Engineer: The target is a DUF4351 domain-containing protein from Cyanophyceae.

Target sequence: MKESVIYQEIKEEGRQEGEANLVLRQLNRRIGEISAELSANIQSLSLENLENLGEALLDFQSVEDLEQWLENERF

Starting antibody Fv, numbered sequentially along each chain: VH: EVQLVESGGGLVQPGGSLRLSCAASGFTITDGLIHWVRQAPGKGLEWVGWIDAEKDKTDYADSVKGRFTISADTSKNTAYLQMNSLRAEDTAVYYCARGNRRPDYWGQGTLVTVSS VL: DIQMTQSPSSLSASVGDRVTITCRASQDISSLLAWYQQKPGKAPKLLIYSASNLESGVPSRFSGSGSGTDFTLTISSLQPEDFATYYCQQTLTSPPTFGQGTKVEIK

Analyst: All structures and changes in binding here are predictions, not measurements.

Engineer: Can you tell me whether light L32K improves or worsens binding?

Analyst: It is predicted to worsen it greatly. Leu32, in CDR-L1, rests against target Glu67 and Glu71. Lysine might seem to suit those acids, but the variant has no reliable pose, suggesting this spot prefers hydrophobic packing.

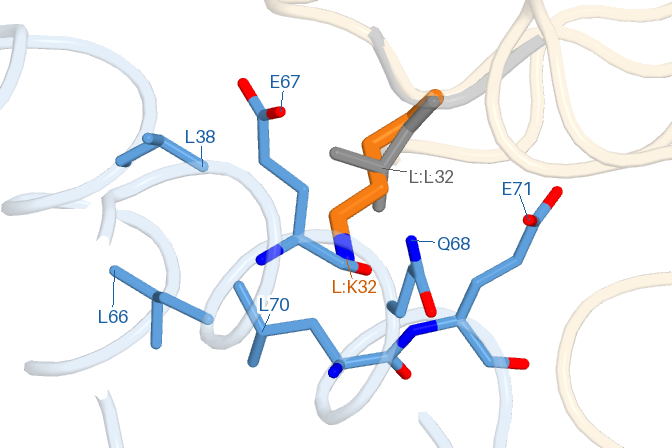
Light L32K on the parent's pose near target Glu67 and Glu71, with the old side chain gray, the new orange and the target blue. The close-ups each come from a single predicted structure, whose polar contacts are dashed; the description keeps to bonds found in a majority of the models.

Engineer: True or false: light L92M would cost some binding.

Analyst: False; predicted binding holds. Methionine keeps this CDR-L3 position's backbone hydrogen bond to target Asn41 and reaches Glu37 and Leu38, but light Leu32 loses touch with target Glu71. The parent stays.

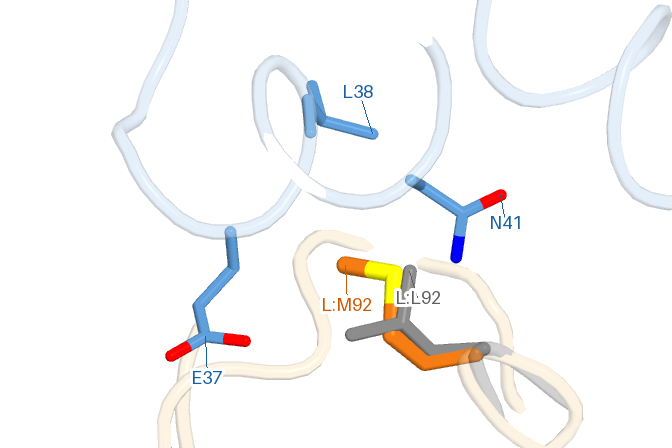
Light L92M beside target Glu37, Leu38 and Asn41.

Engineer: Will heavy G32L + light S94F engage the target more strongly?

Analyst: No, less strongly in the model, so both are dropped. Heavy position 32 only grazes target Arg74 either way. Light Phe94 meets target Phe75, as serine does, but heavy Leu33 and Trp50 lose that ring, possibly through crowding.

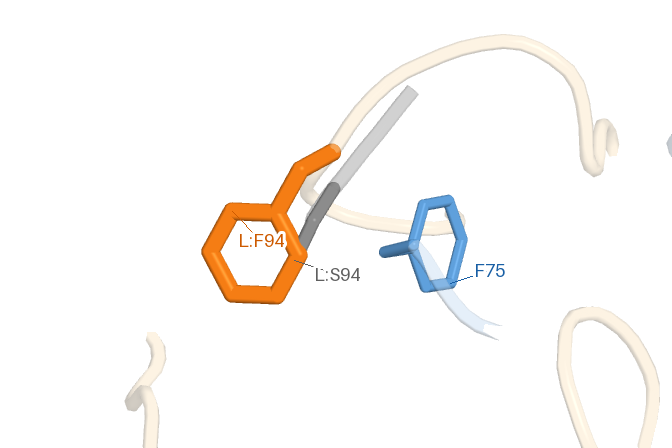
Light S94F beside target Phe75.

Engineer: Explain briefly how heavy K57R changes binding.

Analyst: It leaves predicted binding about as is. In CDR-H2, lysine hardly reaches target Phe75, while arginine hydrogen-bonds to its backbone. That bond brings no clear benefit, so lysine stays.

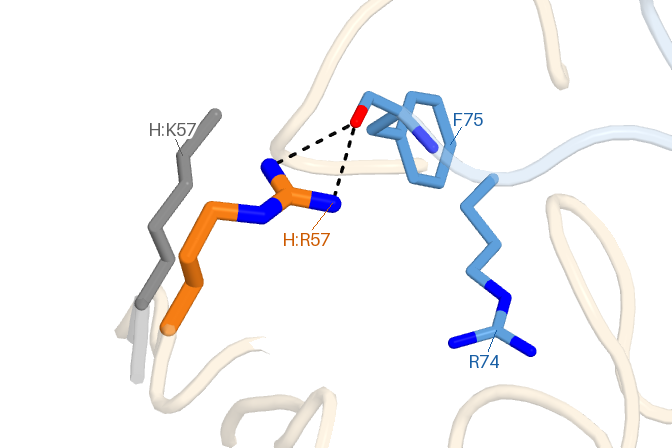
Heavy K57R near target Arg74 and Phe75.

Engineer: How does heavy R101V + light S31H affect recognition?

Analyst: Predicted recognition suffers badly, and no dependable pose emerges. In the parent, CDR-H3's Arg101 hydrogen-bonds to target Asn41 and the Leu70 and Glu73 backbones, and lies against Leu70, Glu71 and Phe75. Light Ser31 bonds to target Glu67. Valine lacks arginine's reach and polar tip, but either change could be responsible.

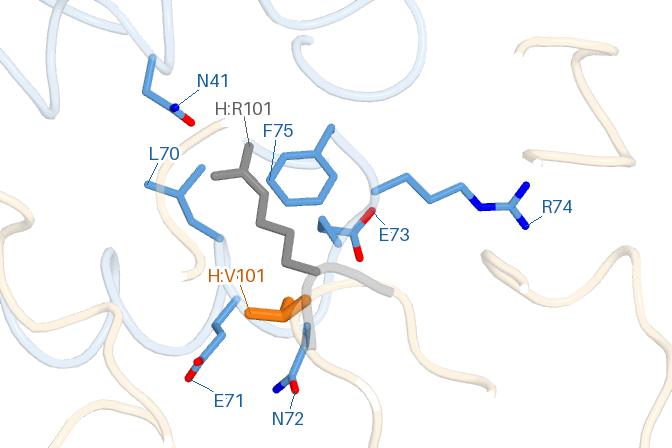
Heavy R101V on the parent's pose, among target Asn41, Leu70, Glu71 and Phe75.

Engineer: Give a verdict on heavy R101Y: tighter, looser or the same?

Analyst: Far looser by prediction, again without a trustworthy pose. Losing Arg101 is therefore enough on its own. Its flexible stem and hydrogen-bonding tip apparently do a job that a rigid ring cannot.

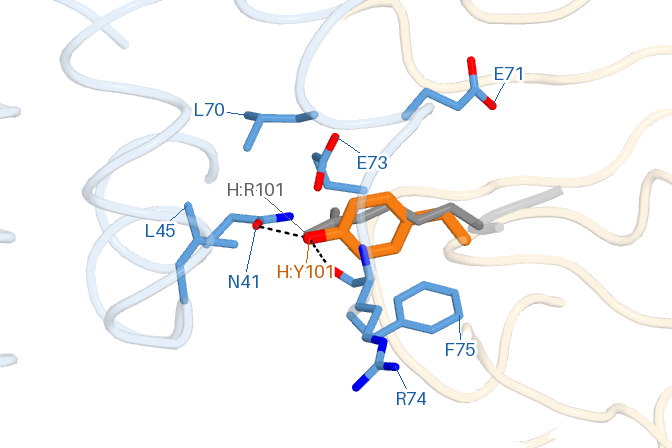
Heavy R101Y among target Asn41, Leu70, Glu71 and Phe75.

Engineer: Does heavy E54W + light L32Y improve or worsen binding?

Analyst: It worsens predicted binding, and the pose moves. Heavy Trp54 still touches target Arg74 but gives up glutamate's salt bridge. Light Tyr32 meets target Asn41 instead of Glu67 and Glu71, and heavy Arg101 loses its bonds to target Asn41 and Leu70. Blame can't be divided, and neither change is kept.

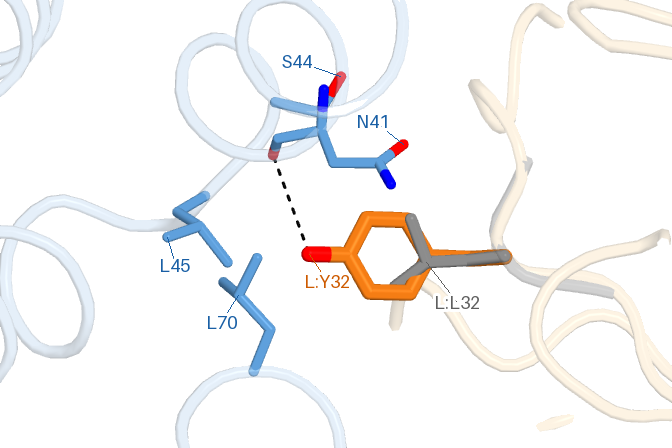
Light L32Y, with the parent laid onto the new pose, near target Asn41, Ser44, Leu45 and Leu70.

Engineer: True or false: light L32A + N53V would cost binding.

Analyst: True; the predicted loss is large, with no credible pose. Asn53, in CDR-L2, only brushes target Gln68. I suspect alanine is too small to replace leucine against target Glu67 and Glu71, though the pairing leaves that open.

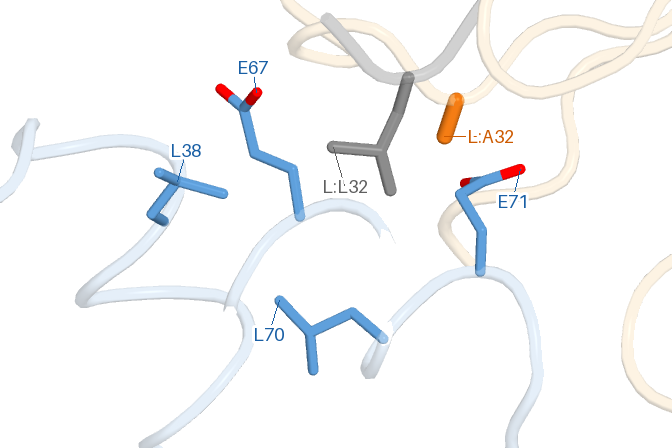
Light L32A near target Leu38, Glu67, Leu70 and Glu71.

Engineer: Will heavy K55R + light Y49Q engage the target more strongly?

Analyst: Yes, more strongly in the model, and this becomes the parent. Heavy Arg55 keeps lysine's salt bridge to target Glu48, packs against it and adds a hydrogen bond to Asn49, despite approaching the target's positive Arg74. Light position 49, in the framework, goes from skimming target Glu71 to skimming Glu71 and Asn72. This round can't apportion the credit.

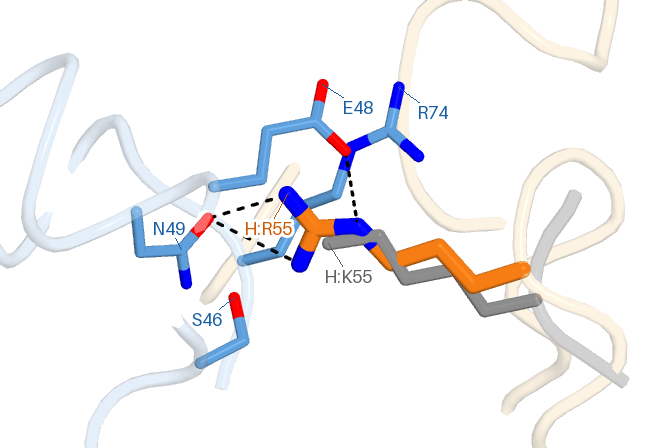
Heavy K55R beside target Glu48, Asn49 and Arg74.

Engineer: Explain what light D28E + S94Y does to binding.

Analyst: It erodes predicted binding, so the parent stands. Glu28, like aspartate, puts negative charge beside target Glu37. Tyr94 scarcely meets target Phe75, and heavy Leu33 and Trp50 again lose that ring. Both aromatics tried at light 94 accompany this loss, which points toward crowding.

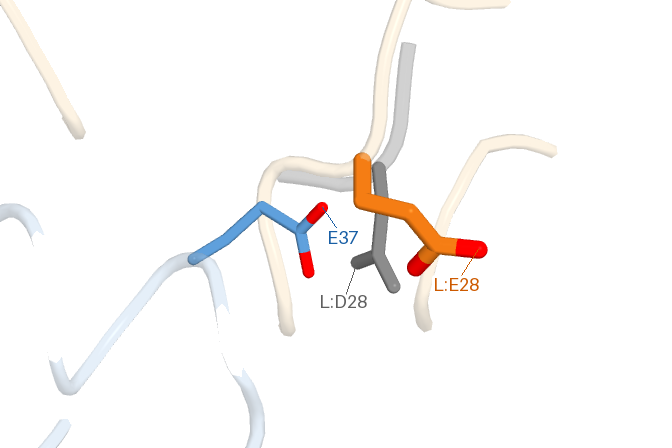
Light D28E beside target Glu37.

Engineer: I wonder how light S31K + N53R affects recognition.

Analyst: Predicted recognition improves, giving a new parent. Lys31 gives up serine's side-chain bond to target Glu67, keeps the backbone bond and gains a salt bridge to Glu64. Arg53 now lies against target Gln68. Added positive charge plausibly suits this acidic helix.

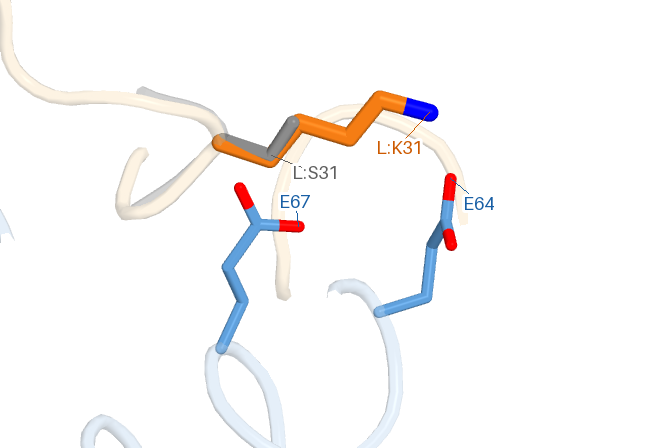
Light S31K beside target Glu64 and Glu67.

Engineer: Your verdict on light S30G + R53N?

Analyst: About the same, as predicted, so the parent stays. Gly30 loses serine's hydrogen bond to target Ser35 and its packing on Leu38 and Glu67, while Asn53 retreats from target Gln68. This hints that light Lys31 matters more than Arg53, unless the two changes offset each other.

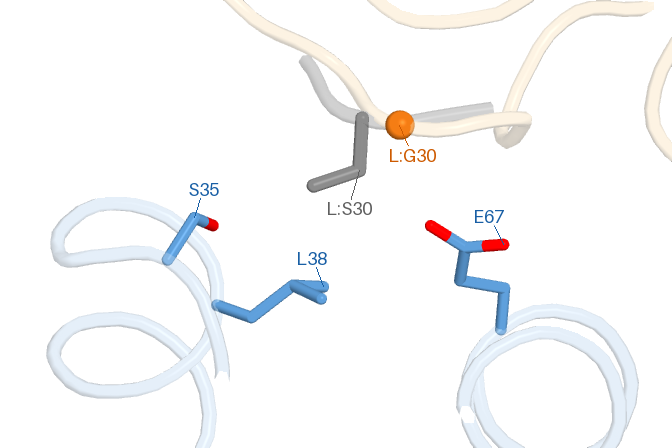
Light S30G near target Ser35, Leu38 and Glu67.

Engineer: Can you tell me whether light S50D helps or hurts?

Analyst: It hurts predicted binding greatly. Ser50, in CDR-L2, hydrogen-bonds to target Glu71 through both backbone and side chain. Aspartate loses those bonds and sets acid against acid, so repulsion is the likely cause.

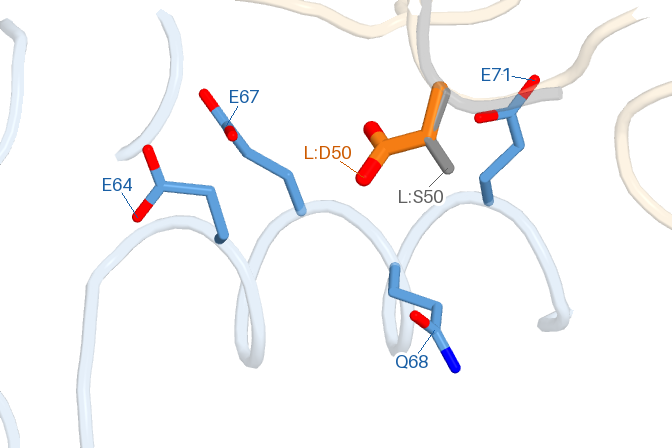
Light S50D near target Glu64, Glu67, Gln68 and Glu71.

Engineer: True or false: light L32I would cost binding.

Analyst: False; modelled binding is retained. Isoleucine covers target Glu67, Leu70 and Glu71 as leucine does, although light Thr91 loses target Glu71 and light Ser30 its bond to target Ser35. Similar size and hydrophobicity seem sufficient. Leucine stays.

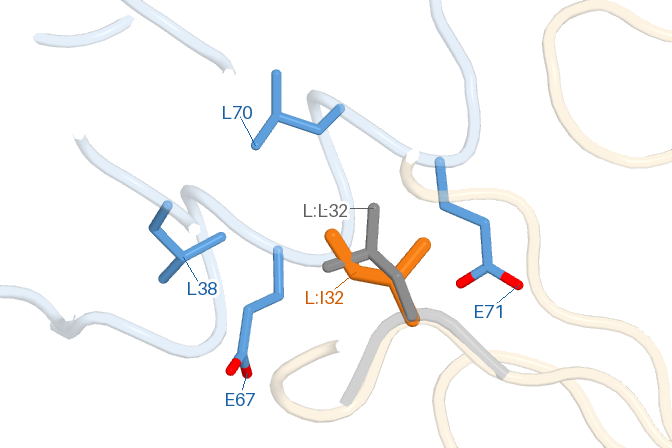
Light L32I against target Glu67, Leu70 and Glu71.

Engineer: Will light Q49Y engage the target more strongly?

Analyst: No, less strongly by prediction, so glutamine stays. This lone reversal shows that Gln49 contributes in this parent. Both residues barely reach target Glu71, and although light Ser30 loses its bond to target Ser35, the contacts don't really explain the drop.

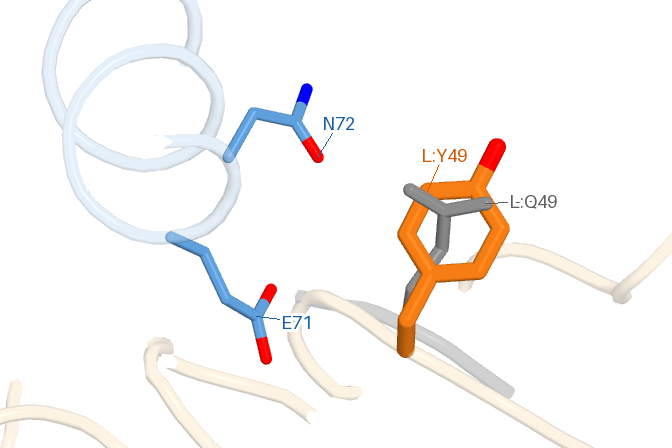
Light Q49Y near target Glu71 and Asn72.

Engineer: Explain briefly how light D28A changes binding.

Analyst: It boosts predicted binding and is kept. Alanine still touches target Glu37, which now also hydrogen-bonds to light Ser30 and packs against light Leu92. Removing the neighbouring negative charge probably lets that glutamate settle in.

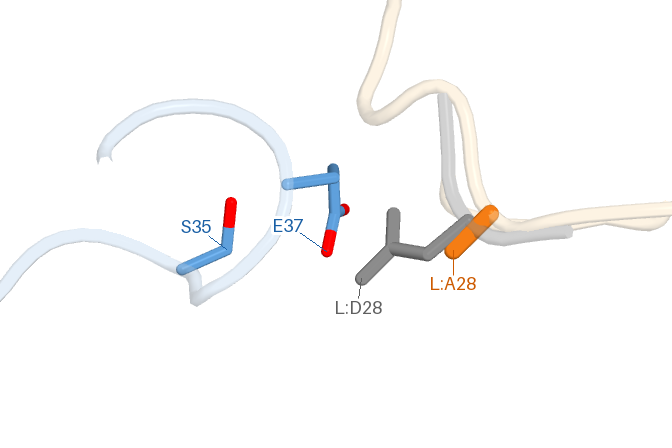
Light D28A near target Ser35 and Glu37.

Engineer: Which design is best overall?

Analyst: This one, carrying heavy K55R and light D28A + S31K + Y49Q + N53R. Its predicted binding is far better than the start's, with a confidently modelled interface.

Final sequence: VH: EVQLVESGGGLVQPGGSLRLSCAASGFTITDGLIHWVRQAPGKGLEWVGWIDAERDKTDYADSVKGRFTISADTSKNTAYLQMNSLRAEDTAVYYCARGNRRPDYWGQGTLVTVSS VL: DIQMTQSPSSLSASVGDRVTITCRASQAISKLLAWYQQKPGKAPKLLIQSASRLESGVPSRFSGSGSGTDFTLTISSLQPEDFATYYCQQTLTSPPTFGQGTKVEIK

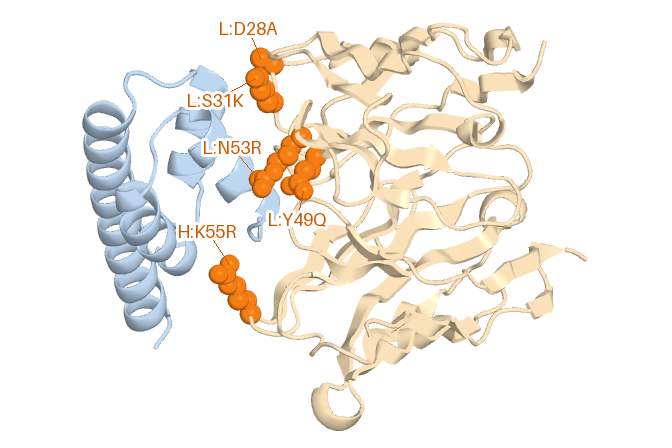
The final complex, with the target pale blue, the binder pale orange and the changed side chains as orange spheres.

Engineer: What does this target want from a binder?

Analyst: The predictions favor a heavy chain that holds the target's tail. Heavy Asp52 and Glu54 form salt bridges with target Arg74, heavy Leu33 and Trp50 give target Phe75 hydrophobic cover, and heavy Arg101 links the tail to target Asn41 and Leu70.

Facing the target's glutamates, they favor positive or hydrogen-bonding side chains: heavy Arg55 at Glu48, light Lys31 at Glu64, and heavy Arg102 with light Ser50 and Thr91 at Glu71. Light 32 does best with leucine or isoleucine, light 49 with glutamine, and light 28 with a small, uncharged alanine.

They argue against acids at light 28 or 50, lysine at light 32, replacing heavy Arg101 and, more tentatively, aromatics at light 94.